Biochemist: The target is a WGR domain-containing protein from an unclassified Bradyrhizobium.

Target sequence: MALQFHRAVEHLEVWSASSNGFSFVITYESPNGPGFHGRPGYMASWRPLRVSKGATKIGGSPFDTFAQAEEACNAMLMHLQTHR

Starting antibody Fv, numbered sequentially along each chain: VH: DVQLQESGPSLVKPSQTLSLTCSVTGDSSYDSLWSWIRKFPGNRLEYMGYVILEWYTKYNPSLKSRISITRDTSKNQYYLDLNSVTTEDTATYYCANLSEDYWGQGTLVTVSA VL: DIVLTQSPATLSVTPGNSVSLSCRASQSVSNLSHWYQQKSHESPRLLIKAVSTLLSGIPSRFSGSGSGTDFTLSINSVETEDFGMYFCQQSRGNLITFGGGTKLEIK

Predicted complex (target, then binder):
């Protein structure tokens, strides 16, 4: 039931997970990173798997910790499964 | 074993769009980081960007308005589109799976009138 | 944006001698620096990941060290097959950057 996030490249701060037809990405945005536009932290977004449609940012991003971003993704997954 | 192979035109005129295909053979992870990298004539490498899954992309800021990377998992291919090219885009273009350190052989693309 | 500066740009060496290649980051990348080799007419290949971890099949004459902003690739007793380009790469954050490269050539 809970998402299992894993890093796409060792040491790169980009994580992905998928469950029940939905996919999620968490990235860390830092003040010194490319394209930084505000607060540092963990950005979360999701999209249905295999659907030609834009990704949706998860409210509350950026999160202070990876665990908070994870919790937000799992809450969104639960919401999506009950409100299909 | 996983193999990557670039394909596309070797000559493109200025102001046109450079379109390349990376064909992937073998068994690789669905959520790998699928990249495009280029090497300029002076031997400098530039990381251009990546796609993961089928939708999350991140591009080098110097290219952000000109670059698109897309993936078609049904064909086991991913693509580079670079718009509005100039002679400064002349380079050897590599596709690479950086999660597993697989690289294509590279393809030289010359931008010339 | 994190800039990686490699020095020297070209390093000429007689086979059998040892060399060190330098990579400096404009800001800390912790231990998230990696080294690639590219020989003539070949694709790049990863030699060392995470500063000092040698990949399987890479000769033990290669080693890496450093942390933070300063990283070094060392080659003990250079062999003729070692000539070519060497790139450092950083992967901190969500985008990848390469250094400008060091050409290792025969003296």
């Amino acid at each position: 039931m809970a998402l299992q996030f894993h890093r796409a490249v060792e040491h790169l701060e980009v994580w992905s997970a998928s469950s029940n037809g939905f996919s999620f990405v968490i990235t860390y945005e830092s003040p010194n990173g490319p394209g930084f536009h505000g607060r540092p932290g963990y950005m979360a977004s999701w999209r249905p798997l295999r659907v030609s449609k834009g990704a949706t940012k998860i409210g509350g991003s950026p999160f202070d910790t990876f665990a908070q971003a994870e919790e937000a993704c799992n809450a969104m997954l639960m919401h999506l499964q009950t409100h299909r | 074993d996983v193999q990557l192979q670039e394909s596309g035109p070797s000559l493109v005129k200025p102001s046109q769009t450079l379109s390349l295909t990376c064909s992937v053979t073998g068994d690789s992870s669905y959520d790998s980081l699928w990249s495009w990298i280029r090497k300029f004539p002076g031997n400098r490498l530039e990381y251009m960007g990546y796609v993961i899954l089928e939708w999350y992309t991140k591009y080098n800021p110097s290219l952000k308005s000109r670059i698109s990377i897309t993936r078609d998992t049904s064909k086991n291919q991913y693509y580079l589109d670079l718009n509005s090219v100039t002679t400064e885009d002349t380079a050897t273009y590599y596709c690479a799976n950086l999660s597993e350190d697989y690289w294509g052989q590279g393809t030289l693309v010359t931008v010339s009138a | 944006d994190i800039v990686l500066t490699q020095s020297p740009a070209t390093l000429s060496v007689t086979p059998g001698n040892s060399v060190s290649l330098s990579c400096r980051a404009s800001q800390s990348v912790s231990n998230l620096s990696h080294w690639y080799q590219q020989k003539s007419h070949e694709s790049p290949r990863l030699l060392i990941k995470a500063v000092s971890t040698l990949l399987s099949g890479i000769p033990s004459r290669f080693s890496g060290s450093g942390s933070g902003t300063d990283f070094t690739l060392s080659i003990n007793s250079v062999e003729t097959e070692d000539f070519g380009m060497y790139f450092c790469q950083q992967s901190r954050g969500n985008l990848i950057t390469f250094g400008g490269g060091t050409k290792l050539e025969i003296k």

Structural biologist: Every structure and binding verdict here comes from computation rather than experiment.

Biochemist: What happens with VH I52Y in CDR-H2 and VH L98E in CDR-H3?

Structural biologist: Predicted affinity increases sharply, and this variant becomes the current lead. VH Y52 keeps isoleucine's packing on target A8 and V25, reaches V14 and S16, and hydrogen-bonds to S16. VH L98 only grazed target V9, whereas glutamate packs against and hydrogen-bonds to H11. VL R92 also gains a salt bridge to target E13, though a few VH contacts fade. Either mutation, or both, could account for the gain.

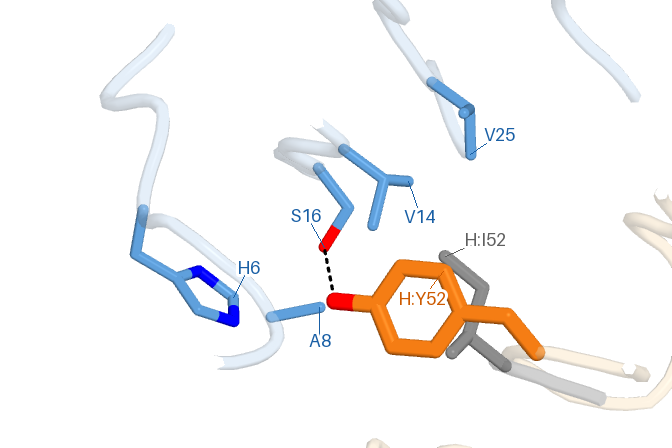
VH I52Y beside target H6, A8, V14, S16 and V25, with the old side chain gray, the new one orange and target residues blue. Throughout, dashed lines are the polar contacts of just the one model drawn; the text goes by what most predictions agree on, which may be fewer bonds.

Biochemist: And VL Q89N, in CDR-L3?

Structural biologist: The score is essentially unchanged, so the current lead stays. Glutamine hardly reached target H11, and the shorter asparagine has no steady contact, so there was probably little to lose. A backbone hydrogen bond from VL N94 to target Y28 also goes, without evident cost.

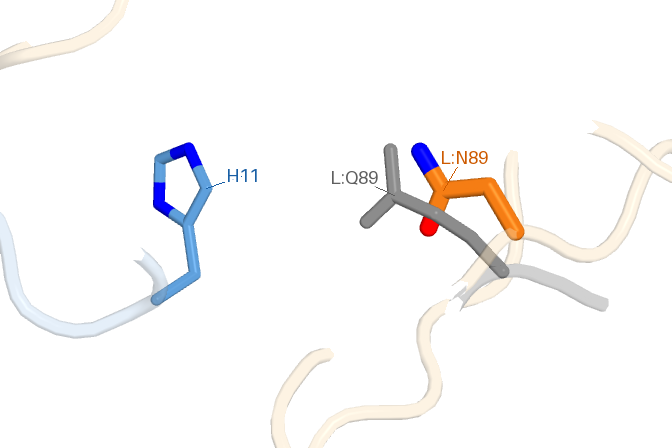
VL Q89N with target H11.

Biochemist: What about VH E54D, in CDR-H2?

Structural biologist: It is superior by the score and is carried forward. Both acids only brush target R47 in this comparison, while VH D31 regains packing on target H6. The shorter side chain may help the loop settle, but its own contacts don't explain the gain.

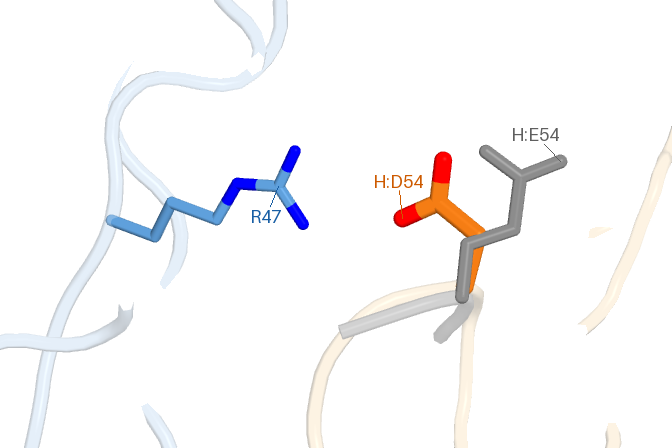
VH E54D with target R47.

Biochemist: How does VH Y50R in CDR-H2 fare with VL G93S in CDR-L3?

Structural biologist: The pair is far inferior by the score, and no reliable binding arrangement emerges. In the current lead, VH Y50 rests on target L12, and VL G93 hydrogen-bonds through its backbone to target E13 and S30. A charge beside leucine could be costly, as could a side chain on that close-fitting backbone, but both are conjecture.

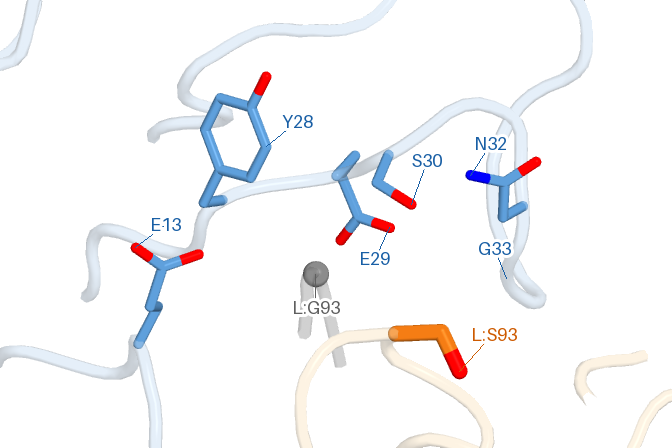
VL G93S with target E13, Y28, E29, S30, N32 and G33.

Biochemist: Suppose we make VH Y56F and VH K58N, both in CDR-H2?

Structural biologist: Predicted affinity increases, making this the current lead. VH F56 still lies on target V25 and T27, without the hydroxyl's hydrogen bond to T27. VH N58 trades lysine's salt bridge with target E29 for packing on P34, and VL L95 gains contact with target N32. Packing seems to compensate for the lost polar bonds, though neither mutation can be credited alone.

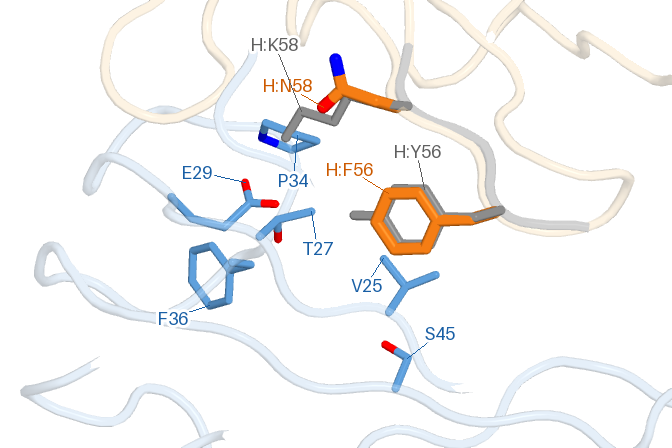
VH Y56F and K58N with target V25, T27, E29, P34, F36 and S45.

Biochemist: What follows from VH N58G with VL G93L?

Structural biologist: Predicted affinity decreases steeply. Glycine at VH 58 keeps only a faint touch on target P34 and G35. VL L93 packs on target Y28 and still bonds to S30, but loses its backbone bond to E13. VL L32 and R92 also let go of target E13, although VL N94 now touches it. The leucine's bulk may displace the loop.

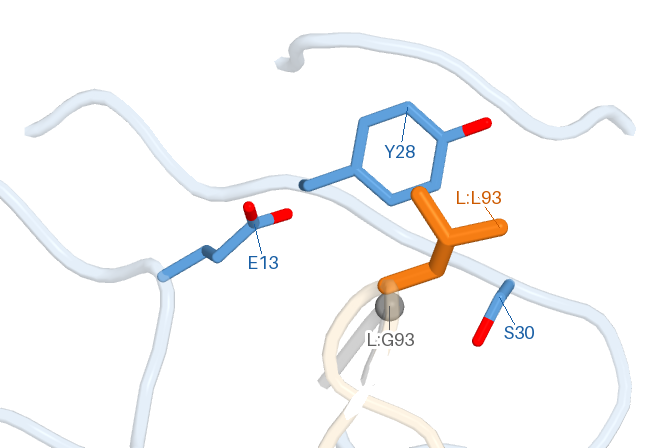
VL G93L with target E13, Y28 and S30, the old binder laid onto the new pose.

Biochemist: And VH W55Y alone, in CDR-H2?

Structural biologist: That is inferior by the score. Tryptophan spreads over target S23, F24, V25, S45, W46, R47 and A55. Tyrosine keeps the hydrogen bond to S23 but covers only S23, R47 and A55, and VH Y52 loses target V25. This broad patch appears to need the larger double ring.

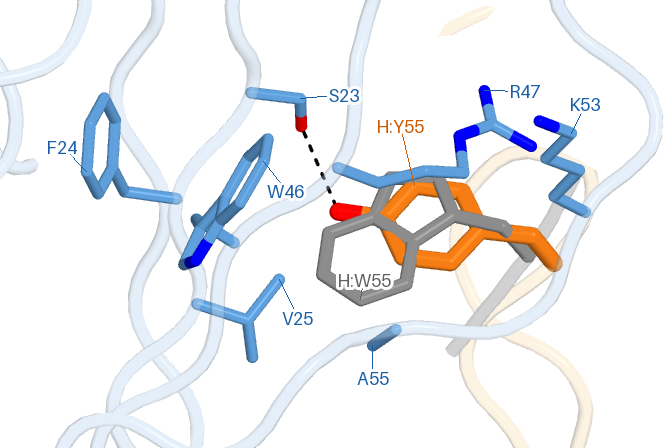
VH W55Y with target S23, F24, V25, W46, R47, K53 and A55.

Biochemist: How about VH D31L in CDR-H1 with VL L95I in CDR-L3?

Structural biologist: There is a large decrease in predicted affinity. VH D31 packed against and hydrogen-bonded to target H6; leucine cannot make that bond and finds no stable partner. At VL 95, isoleucine leaves target N32 for S30 and G33, bonding to S30 through its backbone. VL G93 loses its own bond to target S30, and VH N58 loses P34. Either mutation could be responsible.

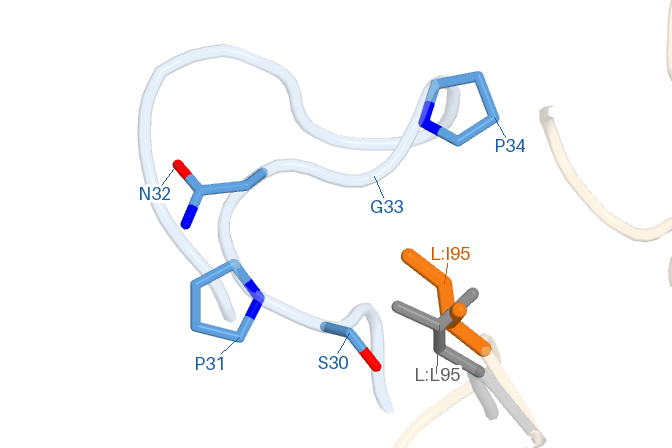
VL L95I with target S30, P31, N32, G33 and P34.

Biochemist: What does VH N58D do alongside VL N94Y, in CDR-L3?

Structural biologist: By the score, it is much inferior. VH D58 loses target P34, perhaps because its charge is unwelcome near target E29. VL N94 hydrogen-bonded to target E29 and, backbone to backbone, to Y28. Tyrosine instead packs on E29, S30 and P31, and the VL G93 bond to target S30 disappears. The added packing seems a poor substitute for that network.

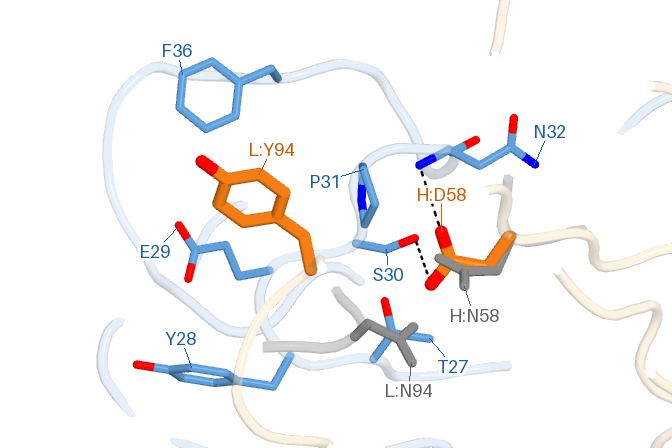
VL N94Y and VH N58D with target T27, Y28, E29, S30, P31, N32 and F36.

Biochemist: And VH Y30F in CDR-H1 with VH D54Q?

Structural biologist: Predicted affinity decreases. In the current lead, VH D54 now forms a salt bridge with target R47, which neutral glutamine cannot reproduce. VH F30 loses tyrosine's contact with target L49. Packing of VH D31 on target H6 and VH W55 on target S45 goes too, so the cost may be shared.

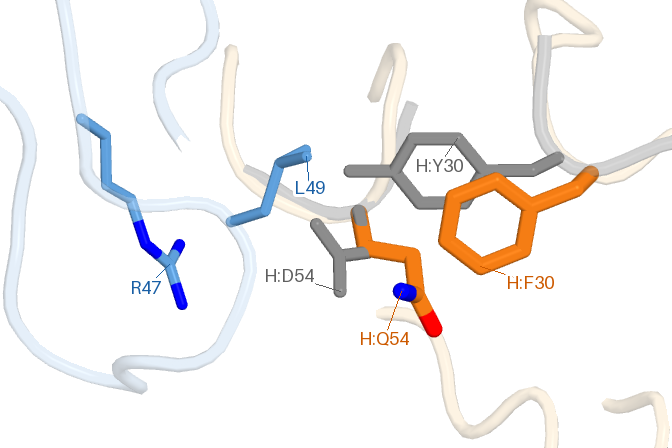
VH D54Q and Y30F with target R47 and L49.

Biochemist: What about VH L53M in CDR-H2 with VL G93A?

Structural biologist: This variant is inferior by the score. At VH 53, both side chains merely skim target S16, S23 and V25. VL A93 keeps the bond to target E13 and packs on Y28 and E29, but loses the backbone bond to S30. VL L95 shifts from target N32 to P34, which VH N58 releases. I suspect the alanine, though it is never tested alone.

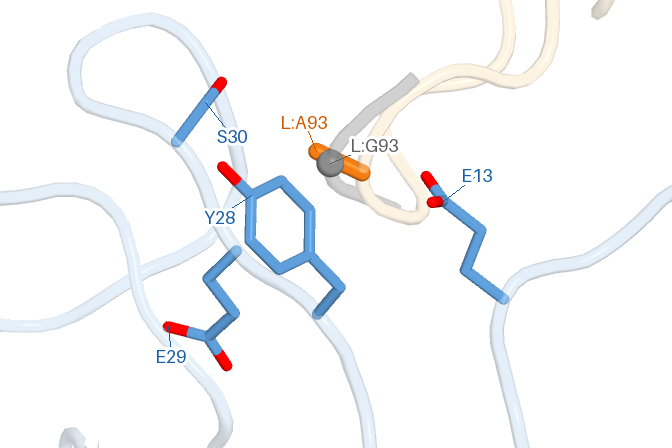
VL G93A with target E13, Y28, E29 and S30.

Biochemist: How does VL L32M, in CDR-L1, compare?

Structural biologist: It comes out about level by the score, and leucine stays. Both residues pack on target E13, so methionine seems to do the same job.

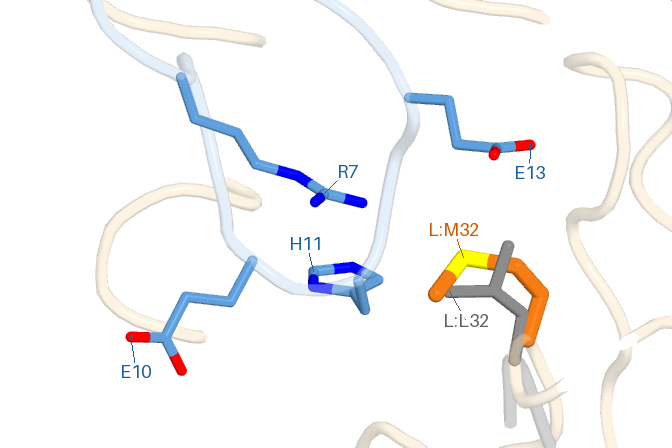
VL L32M with target R7, E10, H11 and E13.

Biochemist: And VH Y52M combined with VL N94Y?

Structural biologist: Predicted affinity decreases greatly, and the complex cannot be modelled with confidence. Methionine lacks the ring and hydroxyl that engaged target A8, V14, S16 and V25, while VL Y94 replaces the residue bonded to target Y28 and E29. Disturbing both sites may be too much, but there are no trustworthy new contacts to check.

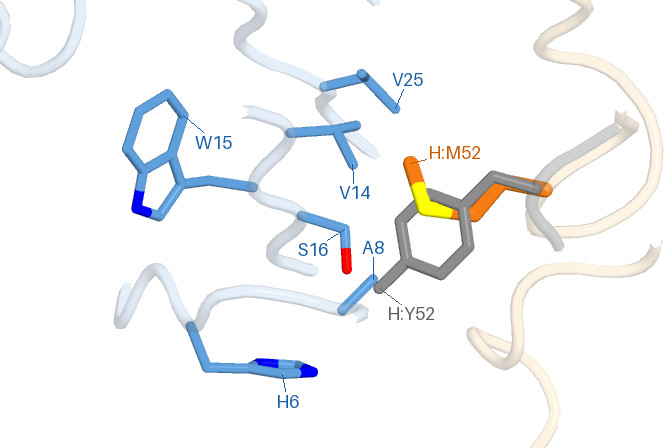
VH Y52M with target H6, A8, V14, W15, S16 and V25.

Biochemist: What comes of VH Y30E with VH Y52L?

Structural biologist: The variant is markedly inferior by the score. VH E30 loses target L49, a poor partner for a charge. VH L52 reaches only target A8 and V25, like the starting isoleucine, giving up V14 and the hydrogen bond to S16. VH E98 shifts its packing from target H11 to V9, and contacts with target N32 and P34 lapse. Both tyrosines may matter.

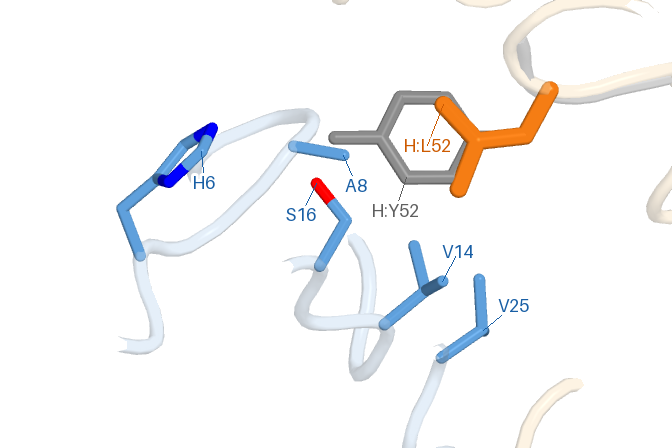
VH Y52L with target H6, A8, V14, S16 and V25.

Biochemist: And VH S99D, in CDR-H3?

Structural biologist: Predicted affinity holds about steady, so serine stays. It scarcely touched target A8 and V9. Aspartate packs on V9, but VL L95 loses target N32, and these small changes may cancel.

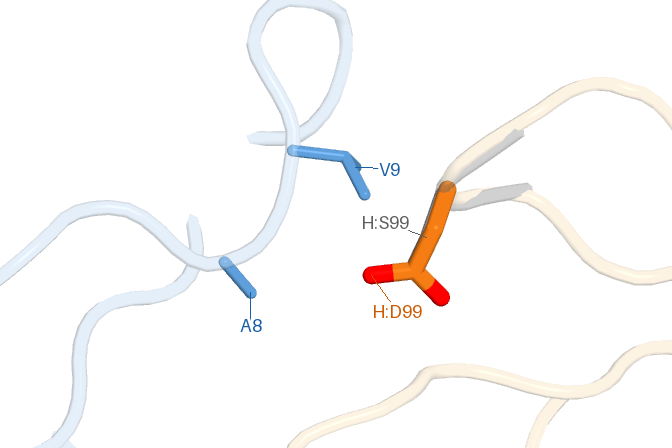
VH S99D with target A8 and V9.

Biochemist: Which design is best overall?

Structural biologist: The current lead, carrying VH I52Y, E54D, Y56F, K58N and L98E with VL unchanged. Its interface is confidently modelled, and its predicted affinity is far above the starting design's.

Final sequences: VH: DVQLQESGPSLVKPSQTLSLTCSVTGDSSYDSLWSWIRKFPGNRLEYMGYVYLDWFTNYNPSLKSRISITRDTSKNQYYLDLNSVTTEDTATYYCANESEDYWGQGTLVTVSA VL: DIVLTQSPATLSVTPGNSVSLSCRASQSVSNLSHWYQQKSHESPRLLIKAVSTLLSGIPSRFSGSGSGTDFTLSINSVETEDFGMYFCQQSRGNLITFGGGTKLEIK

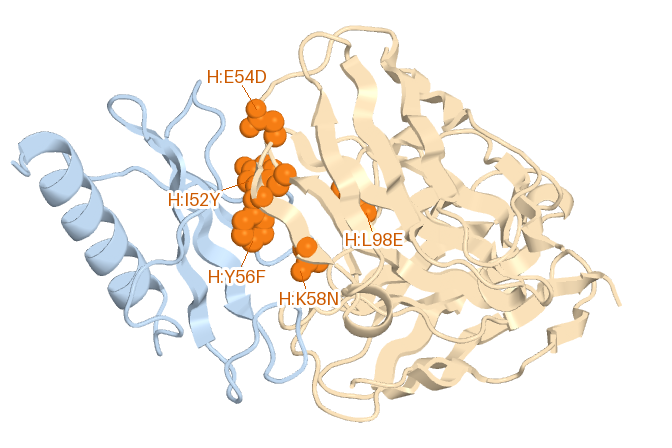
The whole final complex, with the target pale blue, the binder pale orange and side chains that differ from the start as orange spheres.

Biochemist: So what does this target want from a binder?

Structural biologist: The predictions favor aromatics in CDR-H2 over the target's strands: tryptophan at VH 55 for the patch around V25 and W46, tyrosine at VH 52 to reach S16, and phenylalanine at VH 56 on V25 and T27. Around them, they favor acids at VH 31, 54 and 98, facing target H6, R47 and H11. VH Y30, Y50 and N58 supply packing on target L49, L12 and P34.

In VL, they favor keeping K49 and R92 opposite target E10 and E13, and G93 and N94 hydrogen-bonded along target Y28 to S30. VL 32, VL 89 and VH 99 tolerate the mutations tried without gaining.

The clearest thing to avoid is a smaller ring at VH 55. The predictions also argue against aliphatic residues at VH 52, neutralizing VH 31 or 54, and added bulk at VL 93 or 94, though those lessons rest on paired mutations.